Researcher: The target is a ChrR-like cupin domain-containing protein from Pseudomonadota. Where is the site?

Modeller: On a patch of its loops. All structures and outcomes here are model predictions, plausible but untested by experiment.

Researcher: The target sequence is: MFKTALKAISAAALIALSTAAFAGGDEDHMTQLKDIEWTQFGNTPLHLSVLWGDRETGPYGMYLKIPGGFHVVEHGHTNTYYAVTIQGQWEHTRAGKKEVLPVGSFVMQPGEEFHDDACVGPKDCILLVVQNGKGDVLLPQ

The starting design, a 63-residue minibinder, is: MKKVVASYLKVGDRYLYWLYEVDPDGWMEYIGAFIDDEPDEELRRRAESGELTREEAEALAAR

Structure prediction before any mutation:
Amino acid sequence: MFKTALKAISAAALIALSTAAFAGGDEDHMTQLKDIEWTQFGNTPLHLSVLWGDRETGPYGMYLKIPGGFHVVEHGHTNTYYAVTIQGQWEHTRAGKKEVLPVGSFVMQPGEEFHDDACVGPKDCILLVVQNGKGDVLLPQ
Amino acid sequence: MKKVVASYLKVGDRYLYWLYEVDPDGWMEYIGAFIDDEPDEELRRRAESGELTREEAEALAAR
Repeated sequence: MFKTALKAISAAALIALSTAAFAGGDEDHMTQLKDIEWTQFGNTPLHLSVLWGDRETGPYGMYLKIPGGFHVVEHGHTNTYYAVTIQGQWEHTRAGKKEVLPVGSFVMQPGEEFHDDACVGPKDCILLVVQNGKGDVLLPQ
Repeated sequence: MKKVVASYLKVGDRYLYWLYEVDPDGWMEYIGAFIDDEPDEELRRRAESGELTREEAEALAAR
């Protein structure tokens, strides 16, 4: 008798949770690419703009701009990233494979694996980068 | 006129340096990179003042 009433409450909760997951919210932030505000990354020609989350503390998404002709030498990250080429010709090298990745190309880069990046140019490269944890840089020994 | 530029990123206790030429249109030609245990203020000063040559940058990147 008593356990039957508990099941009815659970069903209602699941419906509400599903609605919240797809609502998207009234505060949706929309920014055109031309209006992105870039921040220099360290003393490098790389620029970034965090779109959501906090790169220093947890999961985030950003635009990363690599100037045409610049090489981001071999490095790694603690956390896996997912990236899409938004502009330019992104060259990505991992596990001995070098690929030139035009607009629309997708990469899943495993965490802790060393890889290389470059922008073939002449246009600057812009990547959407999503990371399931905080950002960092690891250097080979 | 092209200029040699030195850029860097601090990674833990180490510094990753990049060396490249920048032409008047902003195009970057990568020369090389190296890791150092200490910041190199003199390298940065020489690059900013135009004292760093392409040949010197190539030599630095080879070490």

What happens with Tyr8 to Asn and Leu9 to Ile, in the binder's first strand?

Modeller: Predicted affinity falls. In the start, Tyr8 makes a backbone hydrogen bond with target Asn43, and Leu9 rests against target Phe41 and Val137. Isoleucine branches nearer the backbone and may fit differently, but the mutant's placement is too uncertain to tell.

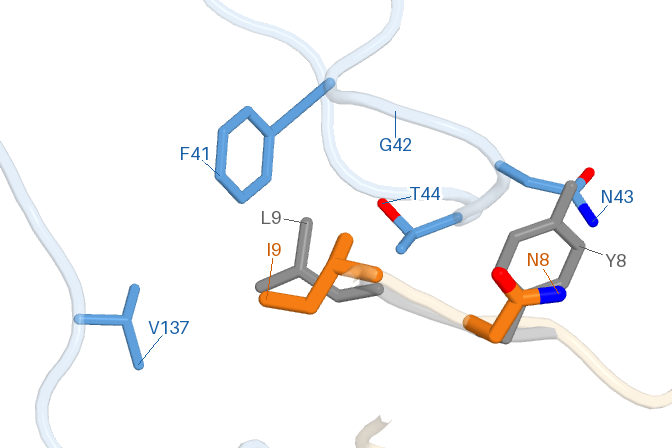
Tyr8 to Asn and Leu9 to Ile near target Phe41, Asn43 and Val137, with old side chains gray, new ones orange and target residues blue. Only one of the repeated predictions is pictured each time, with dashes for its possible hydrogen bonds; some don't hold up in repeat predictions, and the text doesn't count them.

Researcher: And Leu9 to Thr with Tyr20 to Glu?

Modeller: A far poorer predicted binder, with no reliable docking. Tyr20, in the second strand, lay against target Pro45 and Phe70. Both changes put polar groups against greasy surfaces, a likely cost.

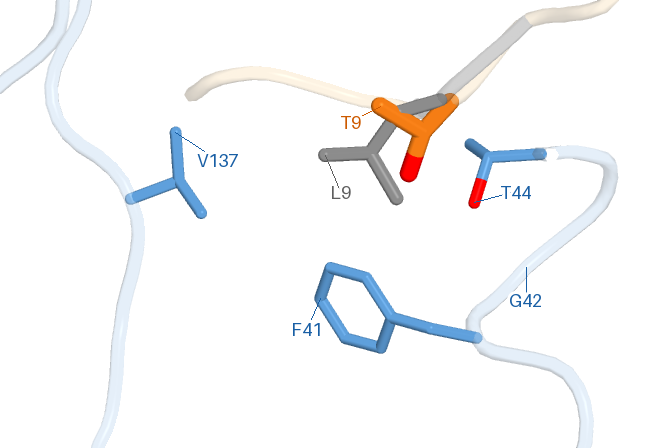
Leu9 to Thr, overlaid on the earlier pose, near target Phe41 and Val137.

Researcher: What about Arg14 to Phe, Trp27 to Asn and Met28 to Trp?

Modeller: By the model, binding is much less likely, and the pose is unresolved. Arg14, in the second strand, only grazed the target. In the third, Trp27 covered target Gly68, Gly69 and Val120 to Pro122, while Met28 nestled against Pro45, Pro67 and Phe70. A rigid tryptophan may not fit where flexible methionine did.

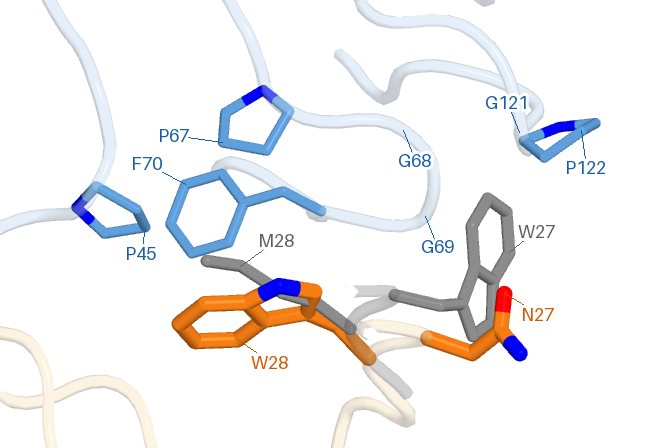
Trp27 to Asn and Met28 to Trp near target Pro45, Gly68 and Phe70.

Researcher: Leu9 to His with Tyr30 to Glu?

Modeller: Predicted affinity drops steeply, leaving no trustworthy pose. Tyr30, in the third strand, lay on target His71 and Val73. Its loss may matter, as may a polar ring replacing leucine beside target Phe41.

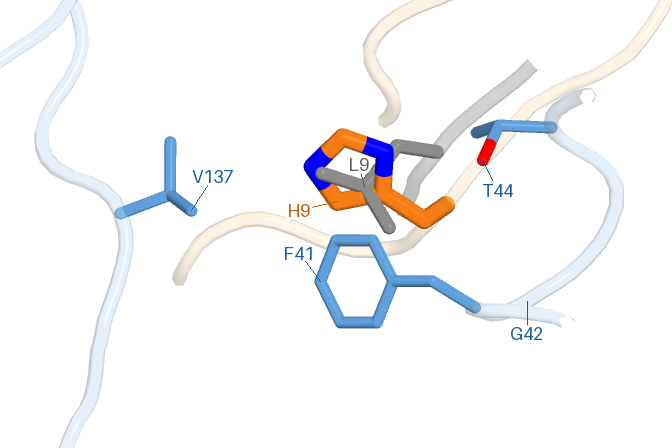
Leu9 to His near target Phe41 and Val137.

Researcher: Ala6 to Val, Tyr20 to Leu and Tyr30 to Asp?

Modeller: This is a far better predicted binder and becomes the current lead. Val6, in the first strand, brushes target Asn43. Leu20 keeps target Phe70 but leaves Pro45, and Asp30 only skims His71. Elsewhere, binder Arg14 gains a hydrogen bond to the target's Leu139 backbone, and Met28 pairs backbones with Gly68. Removing two bulky tyrosines may let the sheet settle closer, though no change is tested alone.

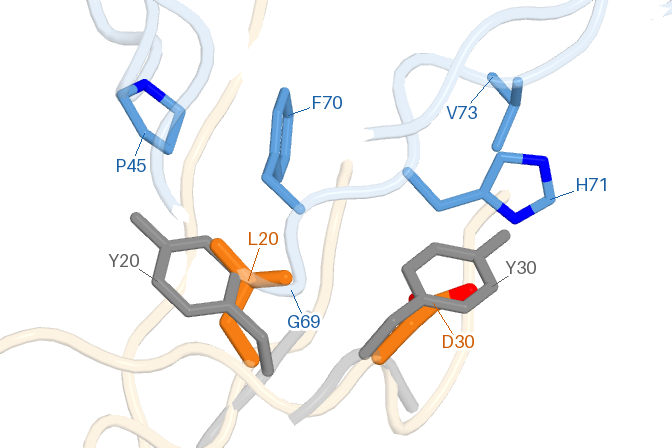
Tyr20 to Leu and Tyr30 to Asp near target Pro45, Phe70 and His71.

Researcher: Val11 to Tyr, Arg14 to Ile and Glu48 to Lys?

Modeller: Predicted affinity falls sharply, and no dependable pose emerges. Val11, in the first strand, fitted against target Val137 and Leu139, where tyrosine may be too large. Isoleucine cannot replace Arg14's hydrogen bonds to the target backbone at Leu139 and Pro140. Binder Glu48, in the first helix, had no lasting contact.

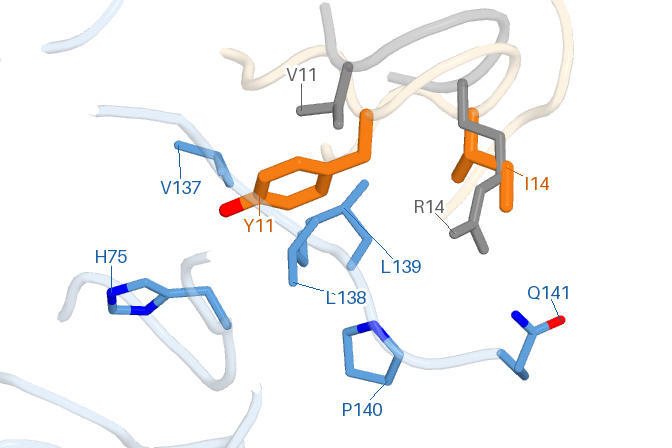
Val11 to Tyr and Arg14 to Ile, overlaid on the earlier pose, near target Val137, Leu139 and Pro140.

Researcher: Arg14 to Met with Leu16 to Lys?

Modeller: The mutant is much less likely to bind, by the model, which cannot place it reliably. Methionine lacks arginine's hydrogen-bond donors. Leu16, in the second strand, bridged target Val73 and Leu139, a nonpolar pair that probably disfavors a charge.

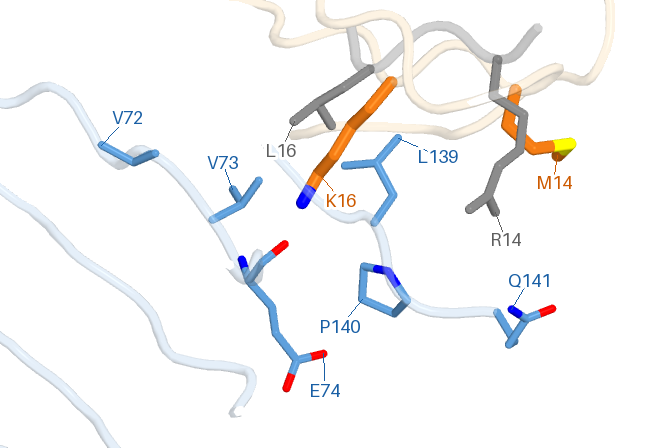
Arg14 to Met and Leu16 to Lys, overlaid on the earlier pose, near target Val73 and Leu139.

Researcher: Tyr8 to Val and Ala47 to Gln?

Modeller: Predicted affinity holds about level, so the current lead stays. Val8 keeps the backbone bond to target Asn43, which needs no aromatic ring. Binder Gln47 reaches from the first helix to bond with Asn43 too, but binder Ser7 and Trp18 lose some contact.

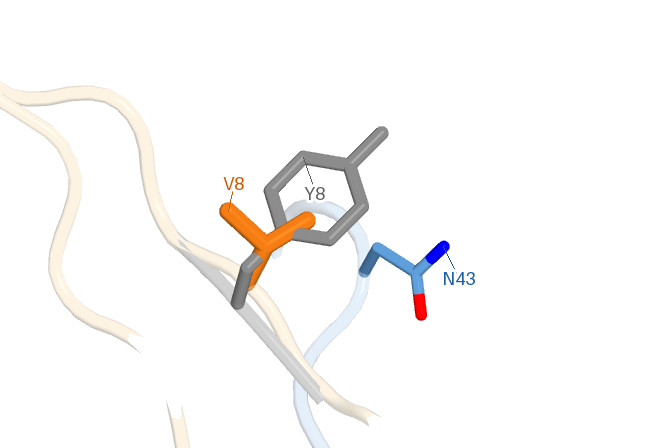
Tyr8 to Val beside target Asn43.

Researcher: Trp27 to His and Asp30 to Ser?

Modeller: Predicted affinity rises, and this mutant takes over as the current lead. His27 gives up tryptophan's contacts, so that patch seems dispensable. Ser30 lies against target His71 and hydrogen-bonds to the backbone of Gly69 and His71. A small, neutral hydroxyl plausibly approaches this loop more easily than a carboxylate.

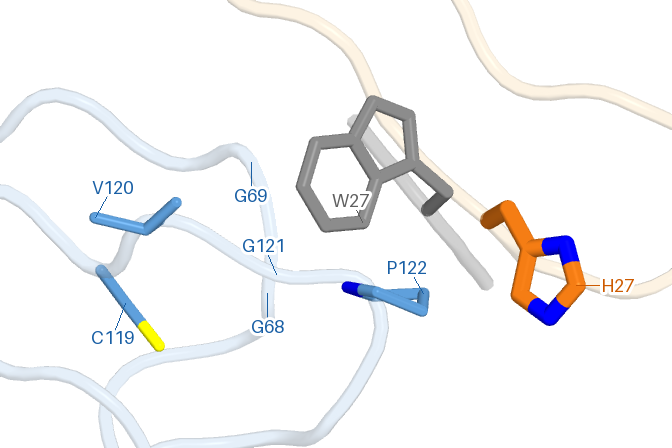
Trp27 to His near target Gly68, Gly69 and Val120.

Researcher: Tyr8 to Ser with Leu16 to Ile?

Modeller: About as good a predicted binder, and neither change is kept. Ser8 retains only the backbone bond to target Asn43, and Ile16 still spans target Val73 and Leu139. Both essential contacts seem to survive.

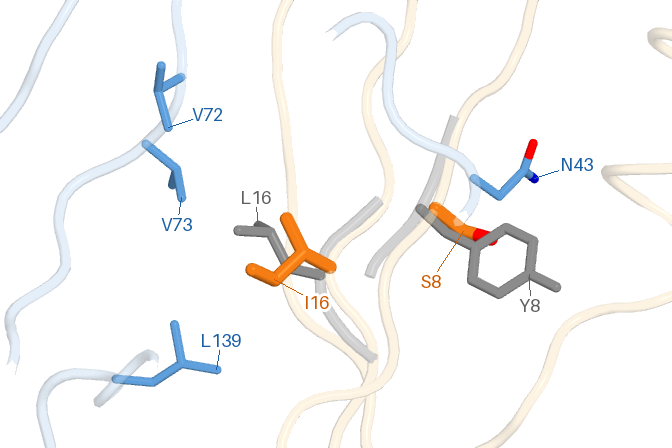
Tyr8 to Ser and Leu16 to Ile near target Asn43, Val73 and Leu139.

Researcher: Tyr8 to Leu and Ser30 to Asp?

Modeller: The model finds binding far less likely and offers no firm pose. Position 8 has accepted valine and serine, so I suspect the loss of Ser30's bonds to the target loop. Aspartate served in an earlier lead, however, so leucine or the neighboring His27 may contribute.

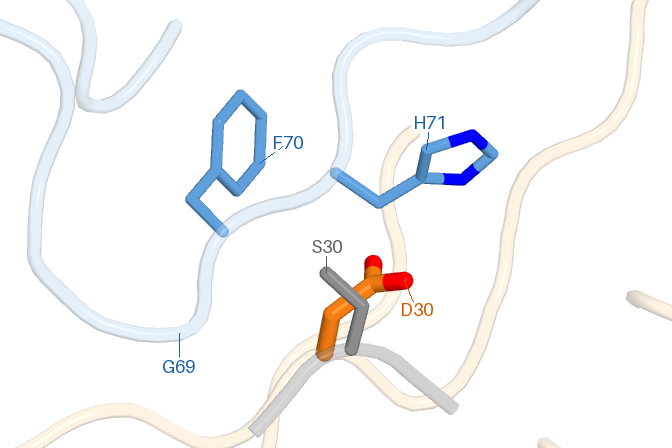
Ser30 to Asp near target Gly69, Phe70 and His71.

Researcher: Leu16 to Val and Ala33 to Gly?

Modeller: Predicted affinity falls a long way. Val16 still reaches target Val73 and Leu139, but Gly33, in the third strand, loses alanine's contact with Val73. Both changes remove nonpolar bulk, and glycine may also loosen the strand.

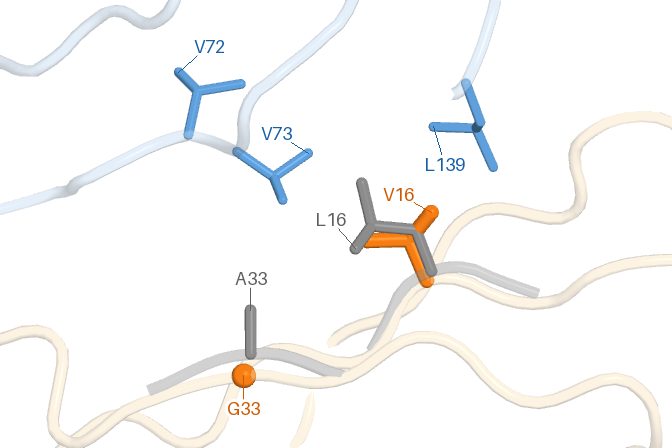
Leu16 to Val and Ala33 to Gly near target Val73 and Leu139.

Researcher: Ser7 to Gln with Trp18 to Phe?

Modeller: That gives a poorer predicted binder. Gln7 extends the first strand's contact from target Pro45 to Asn43 and Thr44. Phe18, in the second strand, still meets target Thr44 and Phe70, but loses tryptophan's hydrogen bonds to the His71 and Val72 backbone. The missing indole NH is a likely reason.

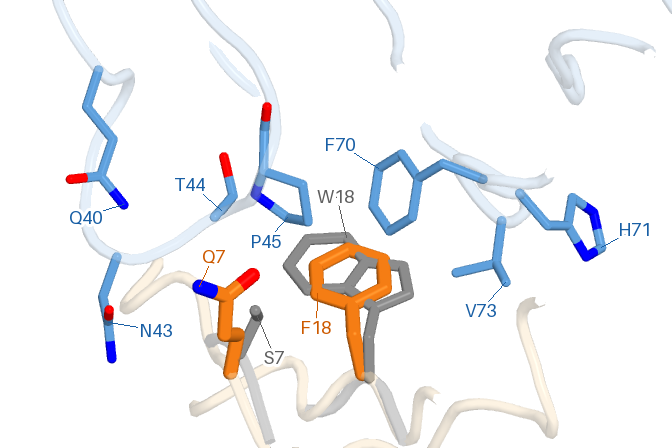
Ser7 to Gln and Trp18 to Phe near target Thr44, Phe70 and His71.

Researcher: Leu16 to Val, Leu20 to Tyr and Ile35 to Thr?

Modeller: Binding is less likely, by the model. Tyr20 regains target Pro45, but Val16 loses Val73. Thr35, in the third strand, hardly reaches target Leu139, which isoleucine covered. Thinner nonpolar cover may explain the decline.

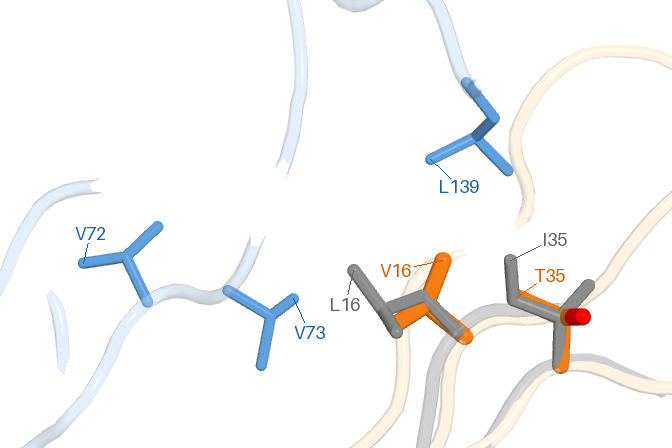
Leu16 to Val and Ile35 to Thr near target Val73 and Leu139.

Researcher: Val11 to Asn and Ile35 to Tyr?

Modeller: Predicted affinity drops heavily, with the placement left uncertain. Both original residues touched target Leu139. One replacement is polar and the other bulky, and either could spoil that fit.

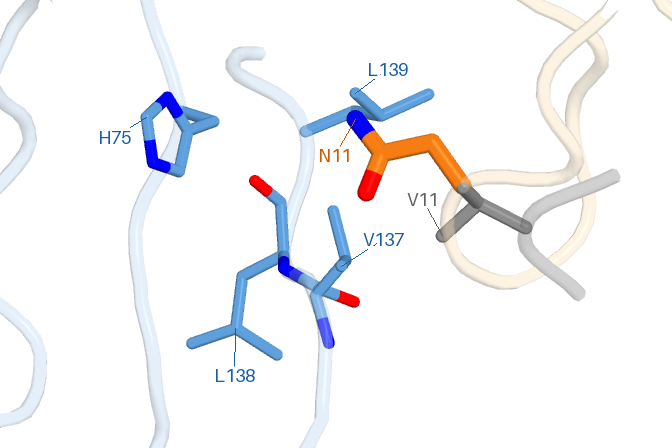
Val11 to Asn, overlaid on the earlier pose, near target Val137 and Leu139.

Researcher: Tyr8 to Leu, Val11 to Asn and Trp18 to Tyr?

Modeller: A much poorer predicted binder. Leu8 keeps the backbone bond to target Asn43. Asn11 trades nonpolar contact with target Val137 for a backbone hydrogen bond, and Tyr18 bonds to Val73's backbone instead of His71 and Val72, leaving Thr44. The new bonds apparently cannot repay the lost fit.

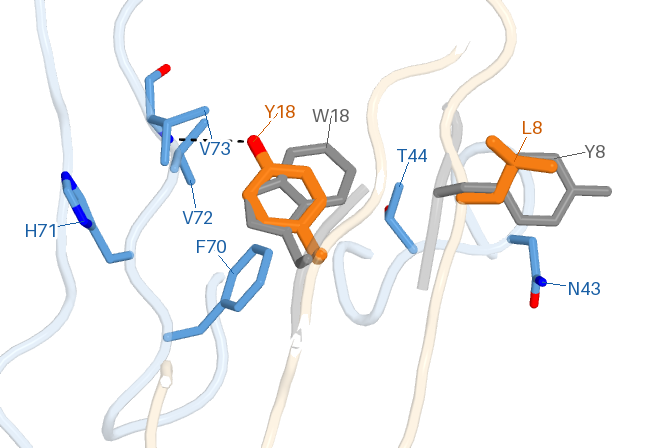
Tyr8 to Leu and Trp18 to Tyr near target Asn43, Phe70 and Val73.

Researcher: Leu16 to Glu with Met28 to His?

Modeller: Predicted affinity falls markedly. His28 keeps methionine's partners and adds backbone bonds to target Gly68 and Phe70. Glu16 still lies on target Val73 and Leu139, where burying a charge is probably costly, and binder Trp18 loses target Val72.

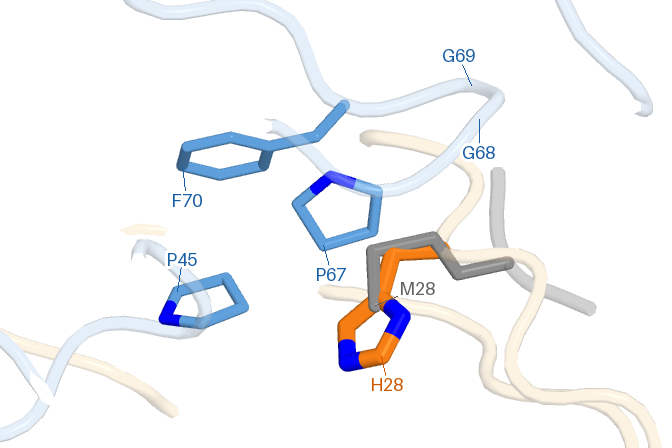
Met28 to His near target Pro45, Gly68 and Phe70.

Researcher: Leu16 to Met, Met28 to Phe and Ala33 to Gln?

Modeller: By the model, it is far less likely to bind. Met16 keeps leucine's partners, Gln33 adds a hydrogen bond to target His71, and Phe28 loses target Phe70. A ring may sit badly at position 28, but these contacts hardly explain so large a loss.

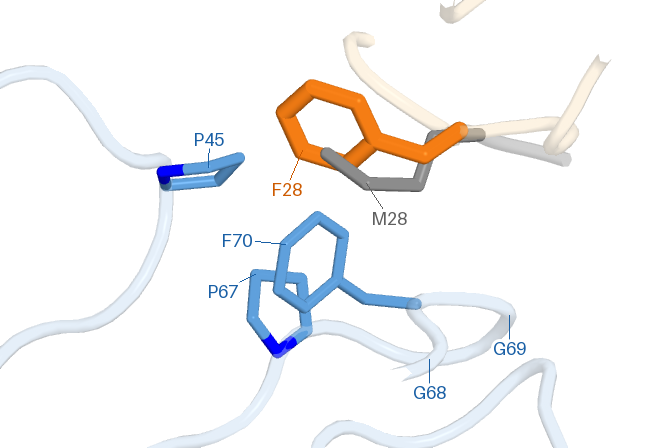
Met28 to Phe near target Pro45, Pro67 and Phe70.

Researcher: Leu9 to Gln, Trp18 to Ile and Glu29 to Gln?

Modeller: Predicted affinity plunges, and no credible pose remains. Glutamine brings polarity to Leu9's spot against target Phe41, Thr44 and Val137, while isoleucine lacks Trp18's ring and donor. Glu29, in the third strand, only brushed target Gly69 and probably matters less.

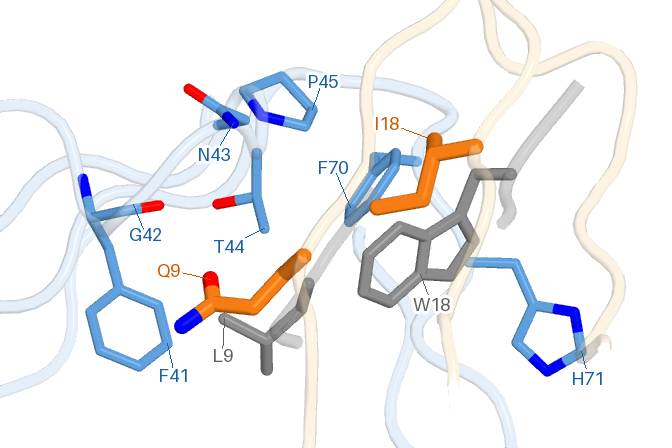
Leu9 to Gln and Trp18 to Ile near target Phe41, Thr44 and Phe70.

Researcher: Which design comes out best?

Modeller: The one carrying Ala6 to Val, Tyr20 to Leu, Trp27 to His and Tyr30 to Ser. It is a far better predicted binder than the start, with a confidently modelled interface.

Its sequence is: MKKVVVSYLKVGDRYLYWLLEVDPDGHMESIGAFIDDEPDEELRRRAESGELTREEAEALAAR

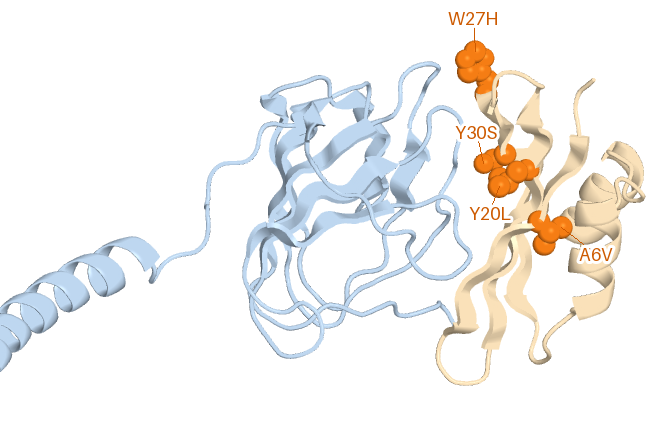
The final complex, with the target pale blue, the binder pale orange and side chains that differ from the start as orange spheres.

Researcher: What does this target want from a binder?

Modeller: The predictions favor a sheet of medium-sized nonpolar side chains: Leu9 against target Phe41 and Val137; Val11, Ile35 and leucine or isoleucine at 16 around target Leu139; Ala33 on Val73; and Leu20 and Met28 on Phe70. They also favor hydrogen bonds to the target's loop backbones from Trp18, Arg14 and a small, neutral Ser30. Position 8 bonds through its own backbone and accepts some variety, and position 27 needs no target contact.

Since the changes come in groups, individual roles are inferred. The predictions argue against polar or charged groups at 9, 11 and 16, rings at 11, 28 and 35, glycine at 33, and giving up Trp18 or Arg14.